Designing a minibinder against the ThsB TIR-like domain

The binder covers a surface of the Thoeris protein ThsB TIR-like domain made up mainly of one helix and the loops near it. The helix presents leucines and a glycine, flanked by polar and charged side chains.

Target sequence: MANPRAFISFDFDNNSSEKLLFVGQTKNSKTPFDIEDWSSKTHLPQNEWEKIIHGKINKCNILIVLIGKNMSSATGVKKEIDFAREHNVPVFGIYVGGADEKSNLPSNLQRNRVIPWEWNRISSAIDQLMKEGKNS

The 84-residue binder lays four strands and their adjoining loops against this surface.

Starting binder sequence: SRRRRLRRRGRRKVERLLKKYGGLTIKNVHTMPLEDFGMDVVVFVLEDKDGKEYTAVYLPDDDVVILNKNDGKPVDLEDYLKSQ

Predicted complex (target, then binder):
Amino acid sequence: MANPRAFISFDFDNNSSEKLLFVGQTKNSKTPFDIEDWSSKTHLPQNEWEKIIHGKINKCNILIVLIGKNMSSATGVKKEIDFAREHNVPVFGIYVGGADEKSNLPSNLQRNRVIPWEWNRISSAIDQLMKEGKNS
Amino acid sequence: SRRRRLRRRGRRKVERLLKKYGGLTIKNVHTMPLEDFGMDVVVFVLEDKDGKEYTAVYLPDDDVVILNKNDGKPVDLEDYLKSQ
Repeated sequence: MANPRAFISFDFDNNSSEKLLFVGQTKNSKTPFDIEDWSSKTHLPQNEWEKIIHGKINKCNILIVLIGKNMSSATGVKKEIDFAREHNVPVFGIYVGGADEKSNLPSNLQRNRVIPWEWNRISSAIDQLMKEGKNS
Repeated sequence: SRRRRLRRRGRRKVERLLKKYGGLTIKNVHTMPLEDFGMDVVVFVLEDKDGKEYTAVYLPDDDVVILNKNDGKPVDLEDYLKSQ
């Protein structure tokens, strides 16, 4: 059975390490979840970037948002959440980099959709989201 | 190959730190594409004496290894090993 296609939305300037660690987590044999990482950002003009990213998100099963401490500088993340909603792609967030329930969220993501970095909770969220939106 | 050289470089860095400070052993090594940056990285599964596994990543551009203590807060591997 193929792994869920996930777009991992993150603050490129501040949370690259967290994205790497999250995707790298799937190489650990004890990790109770796996995904295909379908997220990729290239250095392209803004309007070309949006079209490419929009298309990639439309091909995914889920959008996973890495919520760091500095989300006010991550305007691309807000747009990617909007793209996911346009295509009925379900969304959840994970607190990273020391962020927690007191940290700012993108205005279009509800706090009850954001969980801590805990393996079993992430596995359960993925399983639930594979029953939502376009995946239902 | 470029991936083989990268894996060797990353492995050498991690092995040197583990020999100097101890505390963890290498369980597995993987090369993984990082398309966001147009390069490959090296992922390590490290294990402590109790069998607890940690994920670490060698970042070739900075020549550093970051470690996840399973909480999503990256730390420098050397700093972690020194503190144990």

All structures and outcomes here are predictions from a structural model, plausible but untested by experiment. Each mutant is made from, and compared with, the working design, meaning the best so far. Residues belong to the binder unless marked as the target's.

1. Q: This mutant combines E53M, Y54F, T55N and I66M. In strand 3, E53 and Y54 have no steady target contact, while T55 rests on target G24; in strand 4, I66 meets target S17 and L21. Is the mutant predicted to be a stronger binder than the starting design, or a weaker one? A: A far weaker one. The model cannot place it reliably, and no single substitution can be blamed.

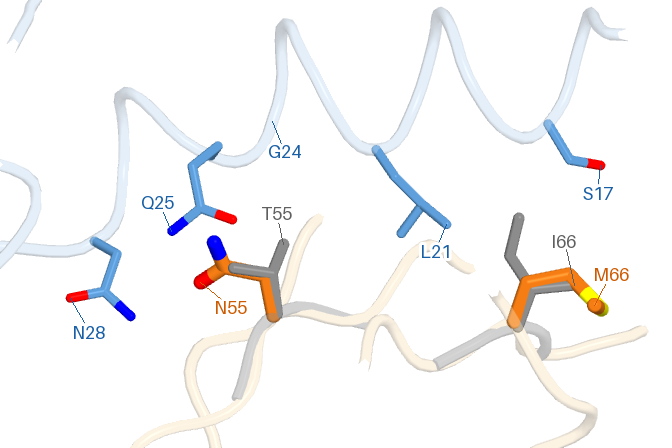
I66M and T55N overlaid on the earlier design's pose, with old side chains gray, new ones orange, and target S17, L21, G24, Q25 and N28 blue. The close-ups each come from a single predicted structure, whose polar contacts are dashed; the text counts only contacts that most of the models share.

2. Q: I66N alone replaces the isoleucine lying against target S17 and L21. Would it disrupt binding? A: Yes, predicted binding is severely disrupted, and no dependable pose emerges. A polar amide is probably a poor replacement for a hydrocarbon side chain covering the target's leucine.

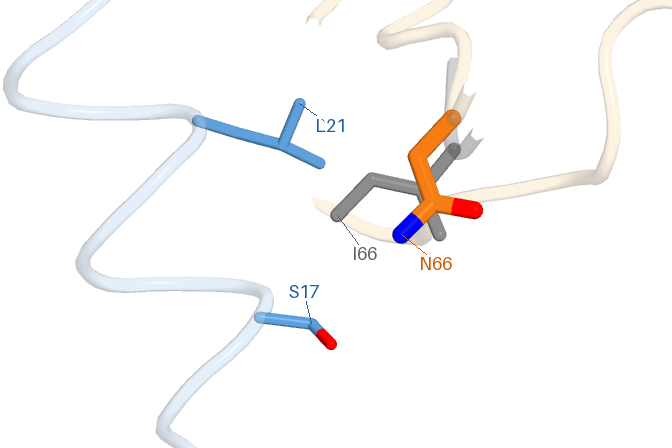
I66N beside target S17 and L21.

3. Q: N68, in strand 4, touches target L21 and hydrogen-bonds to target Q25. In brief, what is the expected effect of N68R? A: It is expected to diminish binding greatly. The binder's placement becomes uncertain; long, charged arginine may not fit where a compact amide does.

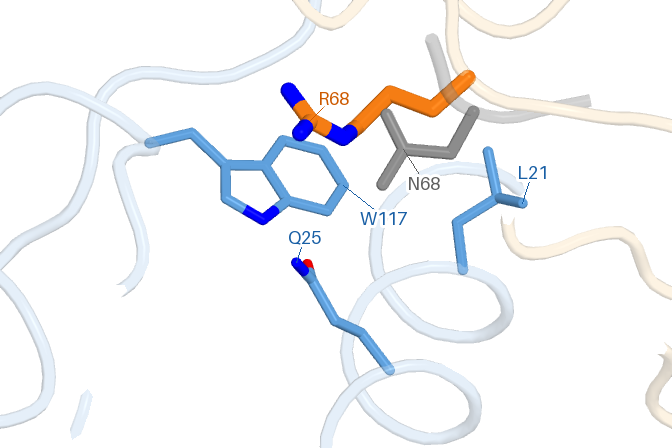
N68R with target L21, Q25 and W117.

4. Q: E53N shortens and neutralizes a strand 3 residue that has no steady partner on the target. Which better describes the mutant, a stronger binder or a weaker one? A: A weaker one, by prediction, with no reliable pose. The contacts of E53 in the working design do not explain the loss.

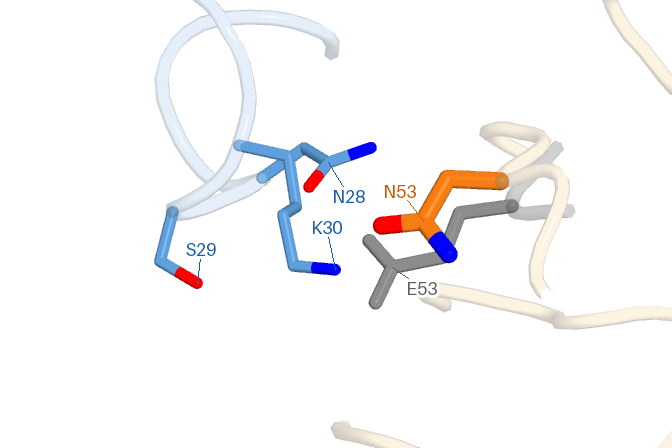
E53N with target N28, S29 and K30.

5. Q: Loop residue D36 lies against target F10 and forms a salt bridge with target K19. Would D36V disrupt binding? A: Yes, modelled binding falls sharply, and the pose is unresolved. Valine is branched and cannot form side-chain hydrogen bonds, so it may suit neither the loop's shape nor its polar surroundings.

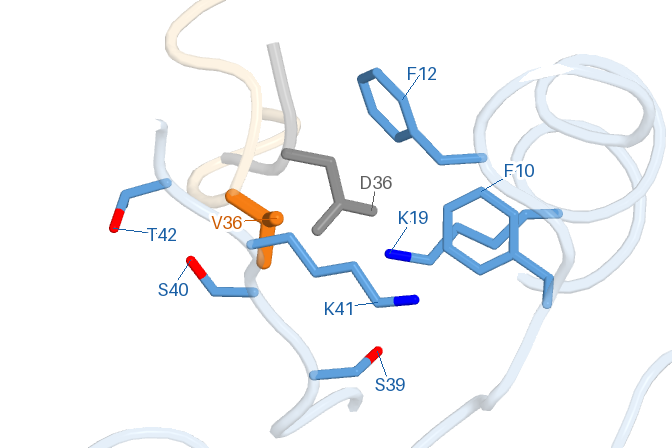
D36V overlaid on the earlier design's pose, with target F10, F12, K19 and S39 to T42.

6. Q: P74, in the loop after strand 4, touches target S17, E18 and L21. What is the expected effect of P74A? A: It is expected to enhance binding, and the mutant becomes the working design. A74 keeps only the contact with target S17, while N68 gains one with target W117. Removing the rigid proline ring may let this segment settle more favorably.

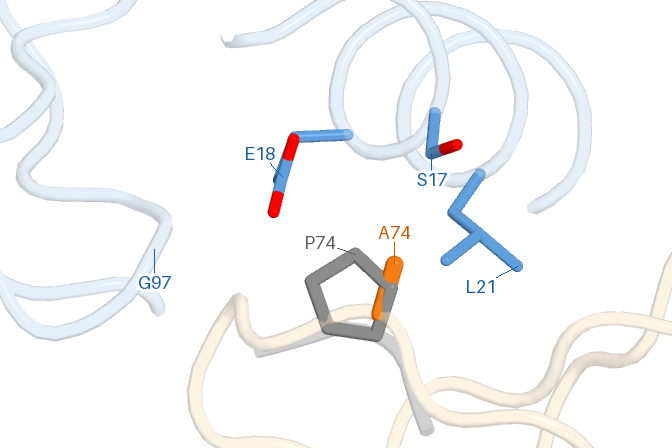
P74A with target S17, E18, L21 and G97.

7. Q: F37Y adds a hydroxyl to a loop side chain that sits against target F12 and S16. Does that make a stronger binder or a weaker one? A: A stronger one in the model, and F37Y is carried forward. Y37 stays on target F12 but leaves S16, while binder D36 trades its salt bridge to target K19 for contact with target S40. The loop may sit better, though these contacts do not clearly explain the gain.

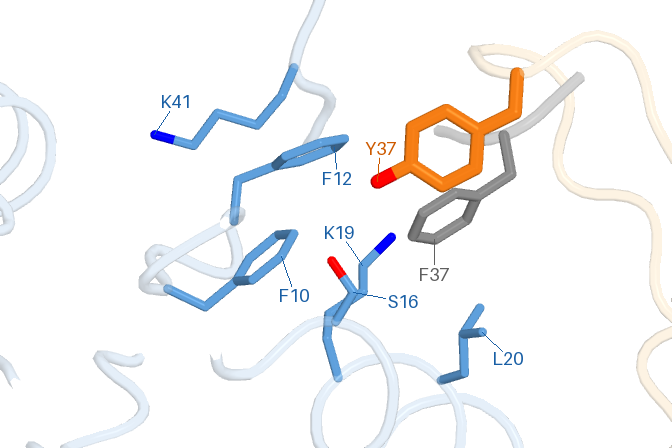
F37Y among target F10, F12, S16, K19, L20 and K41.

8. Q: In strand 1, M32 covers target V23 and G24, and L34 covers target L20. In a loop, N70 grazes target W117, and G72 shares a backbone hydrogen bond with target G97. Would M32H, L34K, N70A and G72N together disrupt binding? A: Yes, predicted binding weakens. The pose shifts: H32 meets target K27, K34 and A70 lack steady contacts, and N72 keeps the backbone bond while reaching target W117. V57 gains contact with target L21, but D36, T55 and I66 lose target S40, G24 and S17, respectively. Reduced hydrophobic cover from strand 1 may contribute, although no substitution is isolated.

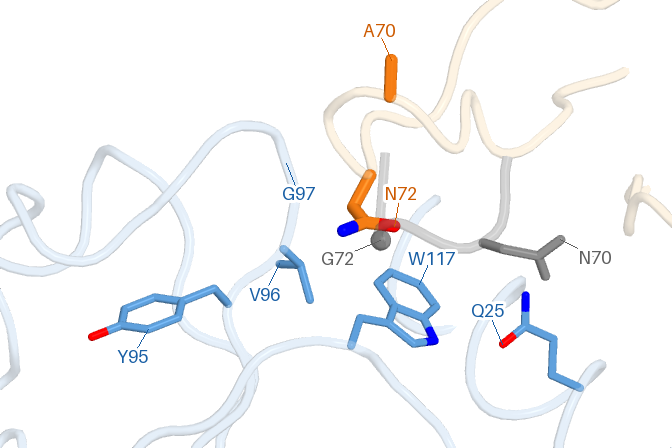
G72N and N70A with target Q25, Y95, V96, G97 and W117.

9. Q: K73E reverses the charge of a loop residue resting on target G97. What effect on binding should we expect? A: It is expected to diminish binding. E73 only brushes target G97; binder D36 leaves target S40 and lies near the like-charged target D37, and T55 loses target G24. Charge repulsion and looser packing may both contribute.

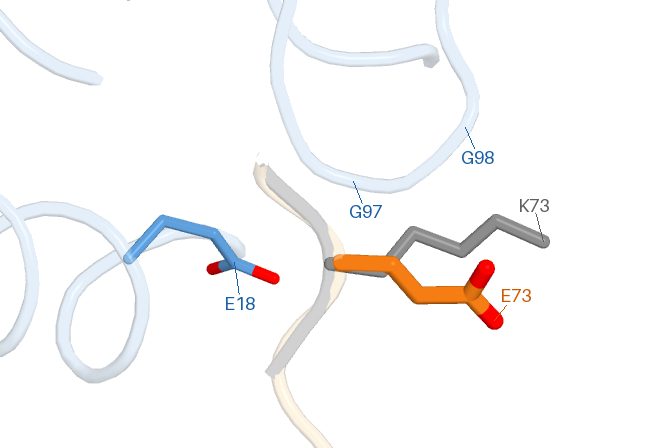
K73E with target E18, G97 and G98.

10. Q: N68 now touches target L21 and W117 and hydrogen-bonds to target Q25. Is the N68I mutant a stronger binder than the working design, or a weaker one? A: It is predicted to be much weaker, and its placement is unreliable. Isoleucine is similar in size but cannot make the hydrogen bond. Taken with N68R, this suggests a preference for a compact polar side chain.

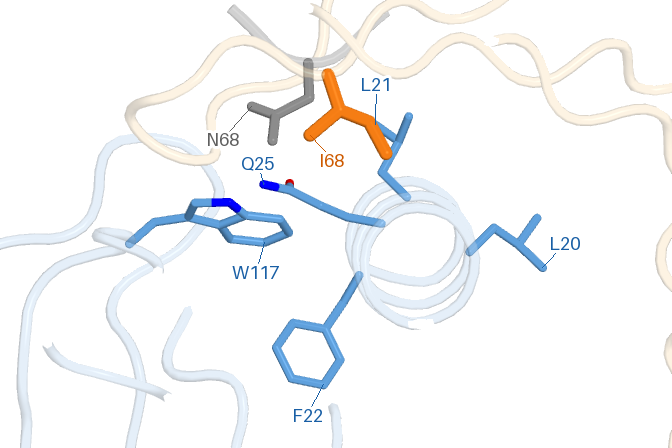
N68I overlaid on the earlier design's pose, with target L20, L21, F22, Q25 and W117.

11. Q: V57, in strand 3, lightly touches target L20 and L21. Would V57Y disrupt binding? A: Yes, computed binding drops steeply, with no convincing pose. A light contact need not mean spare room: tyrosine is probably too bulky to fit between the strand and the target helix.

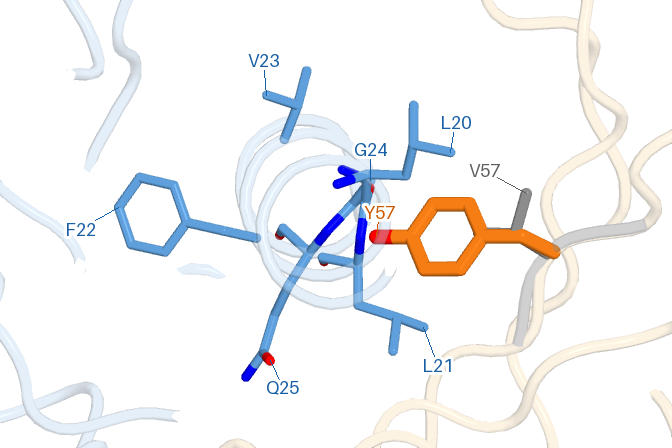
V57Y overlaid on the earlier design's pose, with target L20 through Q25.

12. Q: Y37 contacts target F12; T55 touches target G24 and Q25 and hydrogen-bonds to target N28; I66 covers target S17 and L21; and K73 meets target G97. What is the expected effect of combining Y37Q, T55R, I66T and K73A? A: Binding is expected to diminish greatly. The model finds no trustworthy arrangement. Four contact points change at once, so their shares of the loss are unknown.

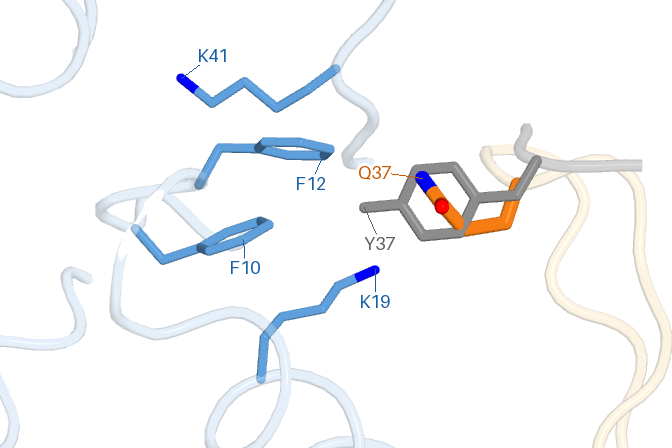
Y37Q overlaid on the earlier design's pose, with target F10, F12, K19 and K41.

13. Q: D36N neutralizes the loop residue against target S40, and V45A trims the strand 2 residue against target N28. Does the pair give a stronger binder or a weaker one? A: A stronger one, by prediction, and both enter the working design. N36 skims target S39, S40 and T42, and A45 still meets target N28. V57 settles onto target L21, and the A74 backbone hydrogen-bonds to target E18. Closer seating on the helix may explain the gain, but neither substitution can be credited alone.

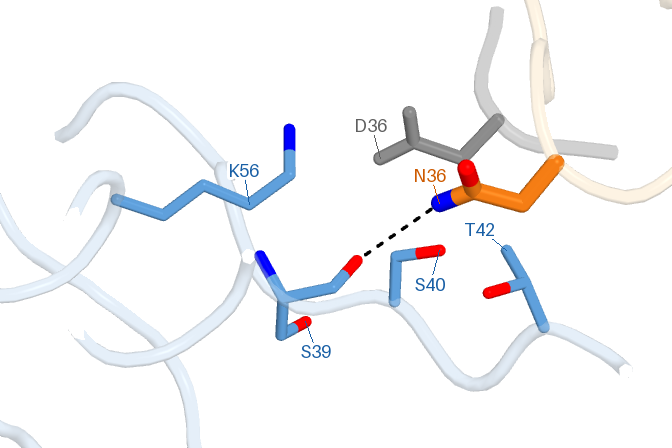
D36N with target S39, S40, T42 and K56.

14. Q: K73H puts a ring in place of the flexible lysine on target G97. Would it disrupt binding? A: Yes, modelled binding declines. H73 keeps that contact and adds a hydrogen bond to the backbone of target G98, so the contacts do not explain the result. Since glutamate also fares worse, lysine's positive charge or reach may matter.

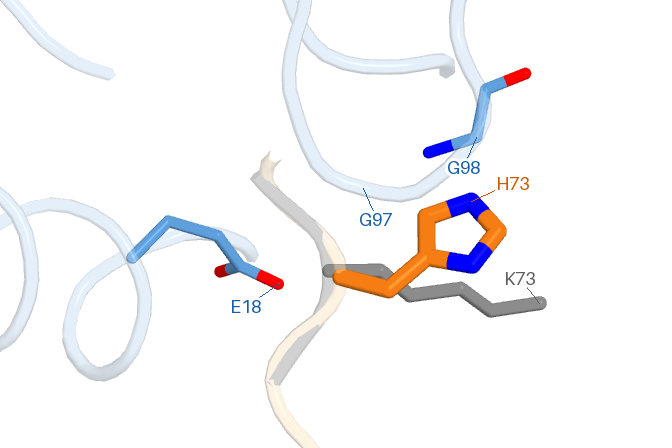
K73H with target E18, G97 and G98.

15. Q: L34 lies on target L20 and A45 on target N28, while N36 skims target S39, S40 and T42, and Y37 now only grazes target F12. In short, what is the expected effect of L34A, N36D, Y37L and A45F together? A: They are expected to enhance binding, and all four are carried forward. A34 scarcely reaches target L20, but L37 covers target F12, S16 and L20. D36 regains its salt bridge to target K19, and F45 lies across target K27 and N28. E53 now hydrogen-bonds to target N28 and rests against target K30, forming a salt bridge. Hydrogen bonds from T55 and the F44 backbone to target N28 disappear, as does that from N68 to target Q25. The new packing and charge pairs plausibly outweigh these losses, though the credit belongs to the set.

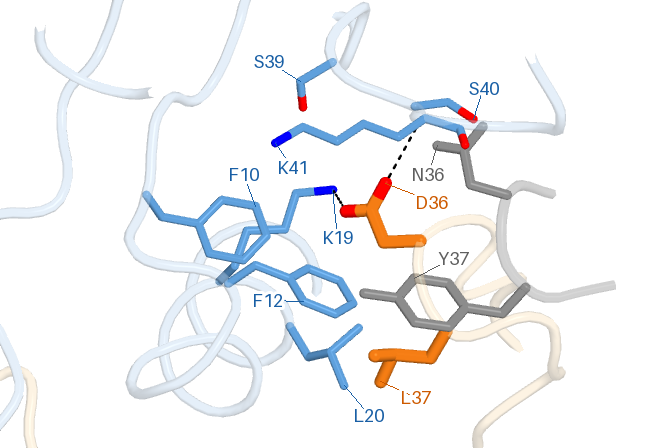
N36D and Y37L with target F10, F12, K19, L20 and S39 to K41.

16. Q: H30, in strand 1, rests against target K27, and V41, in strand 2, brushes target L20. Do H30Y and V41G together make a stronger binder or a weaker one? A: A far weaker one in the model. Y30 still meets target K27, G41 has no steady contact, and A74 loses its packing against target E18. Glycine may loosen the strand or leave a gap, but its effect cannot be separated from the tyrosine's.

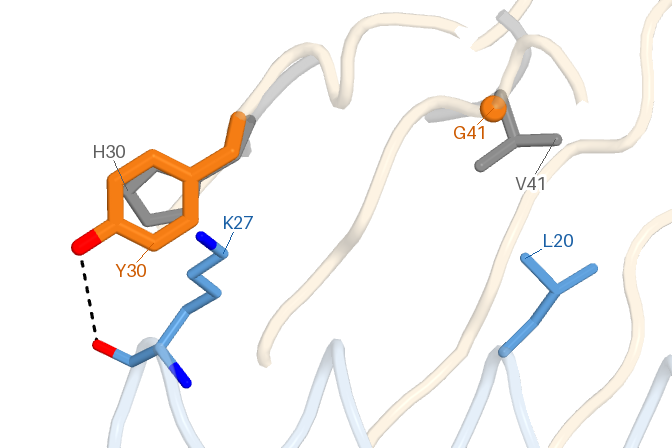
H30Y and V41G with target L20 and K27.

The best design overall is mutant 15, predicted to bind far better than the start. Its net substitutions are L34A, F37L, V45F and P74A.

Final binder sequence: SRRRRLRRRGRRKVERLLKKYGGLTIKNVHTMPAEDLGMDVVVFFLEDKDGKEYTAVYLPDDDVVILNKNDGKAVDLEDYLKSQ

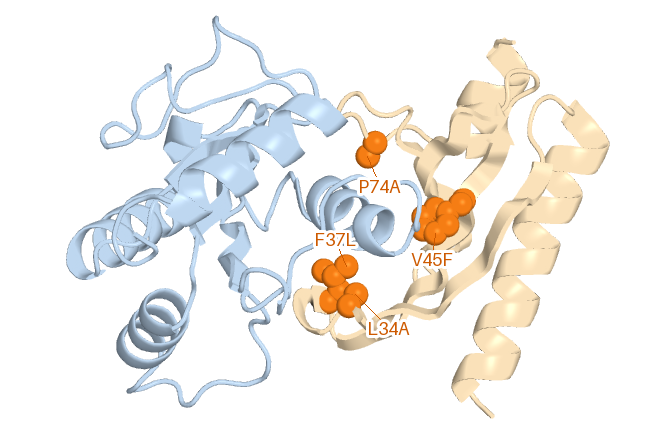
The whole final complex, with the target pale blue, the binder pale orange, and side chains that differ from the start as orange spheres.

What does this target want from a binder? The predictions favor closely fitted, mostly hydrophobic cover for its helix: V57 and I66 on target L21, M32 and V43 over target G24, and L37 spanning target F12, S16 and L20. Beside this core, they favor compact, polar asparagine at binder position 68, lysine at 73 and alanine over proline at 74, with the G72 backbone bonded to target G97. At the edges, the best design lays aromatic F45 across target K27 and N28 and pairs acidic D36 and E53 with target K19 and K30. Those edge features are supported as a combination, and position 36 also accepts asparagine alongside V45A.

The predictions disfavor a polar replacement for I66, a bulky ring at 57, arginine or isoleucine at 68, valine at 36, asparagine at 53, and glutamate or histidine at 73. They also favor judging the whole fit over any single bond, since a design can gain a hydrogen bond and fare worse, or lose a salt bridge and fare better.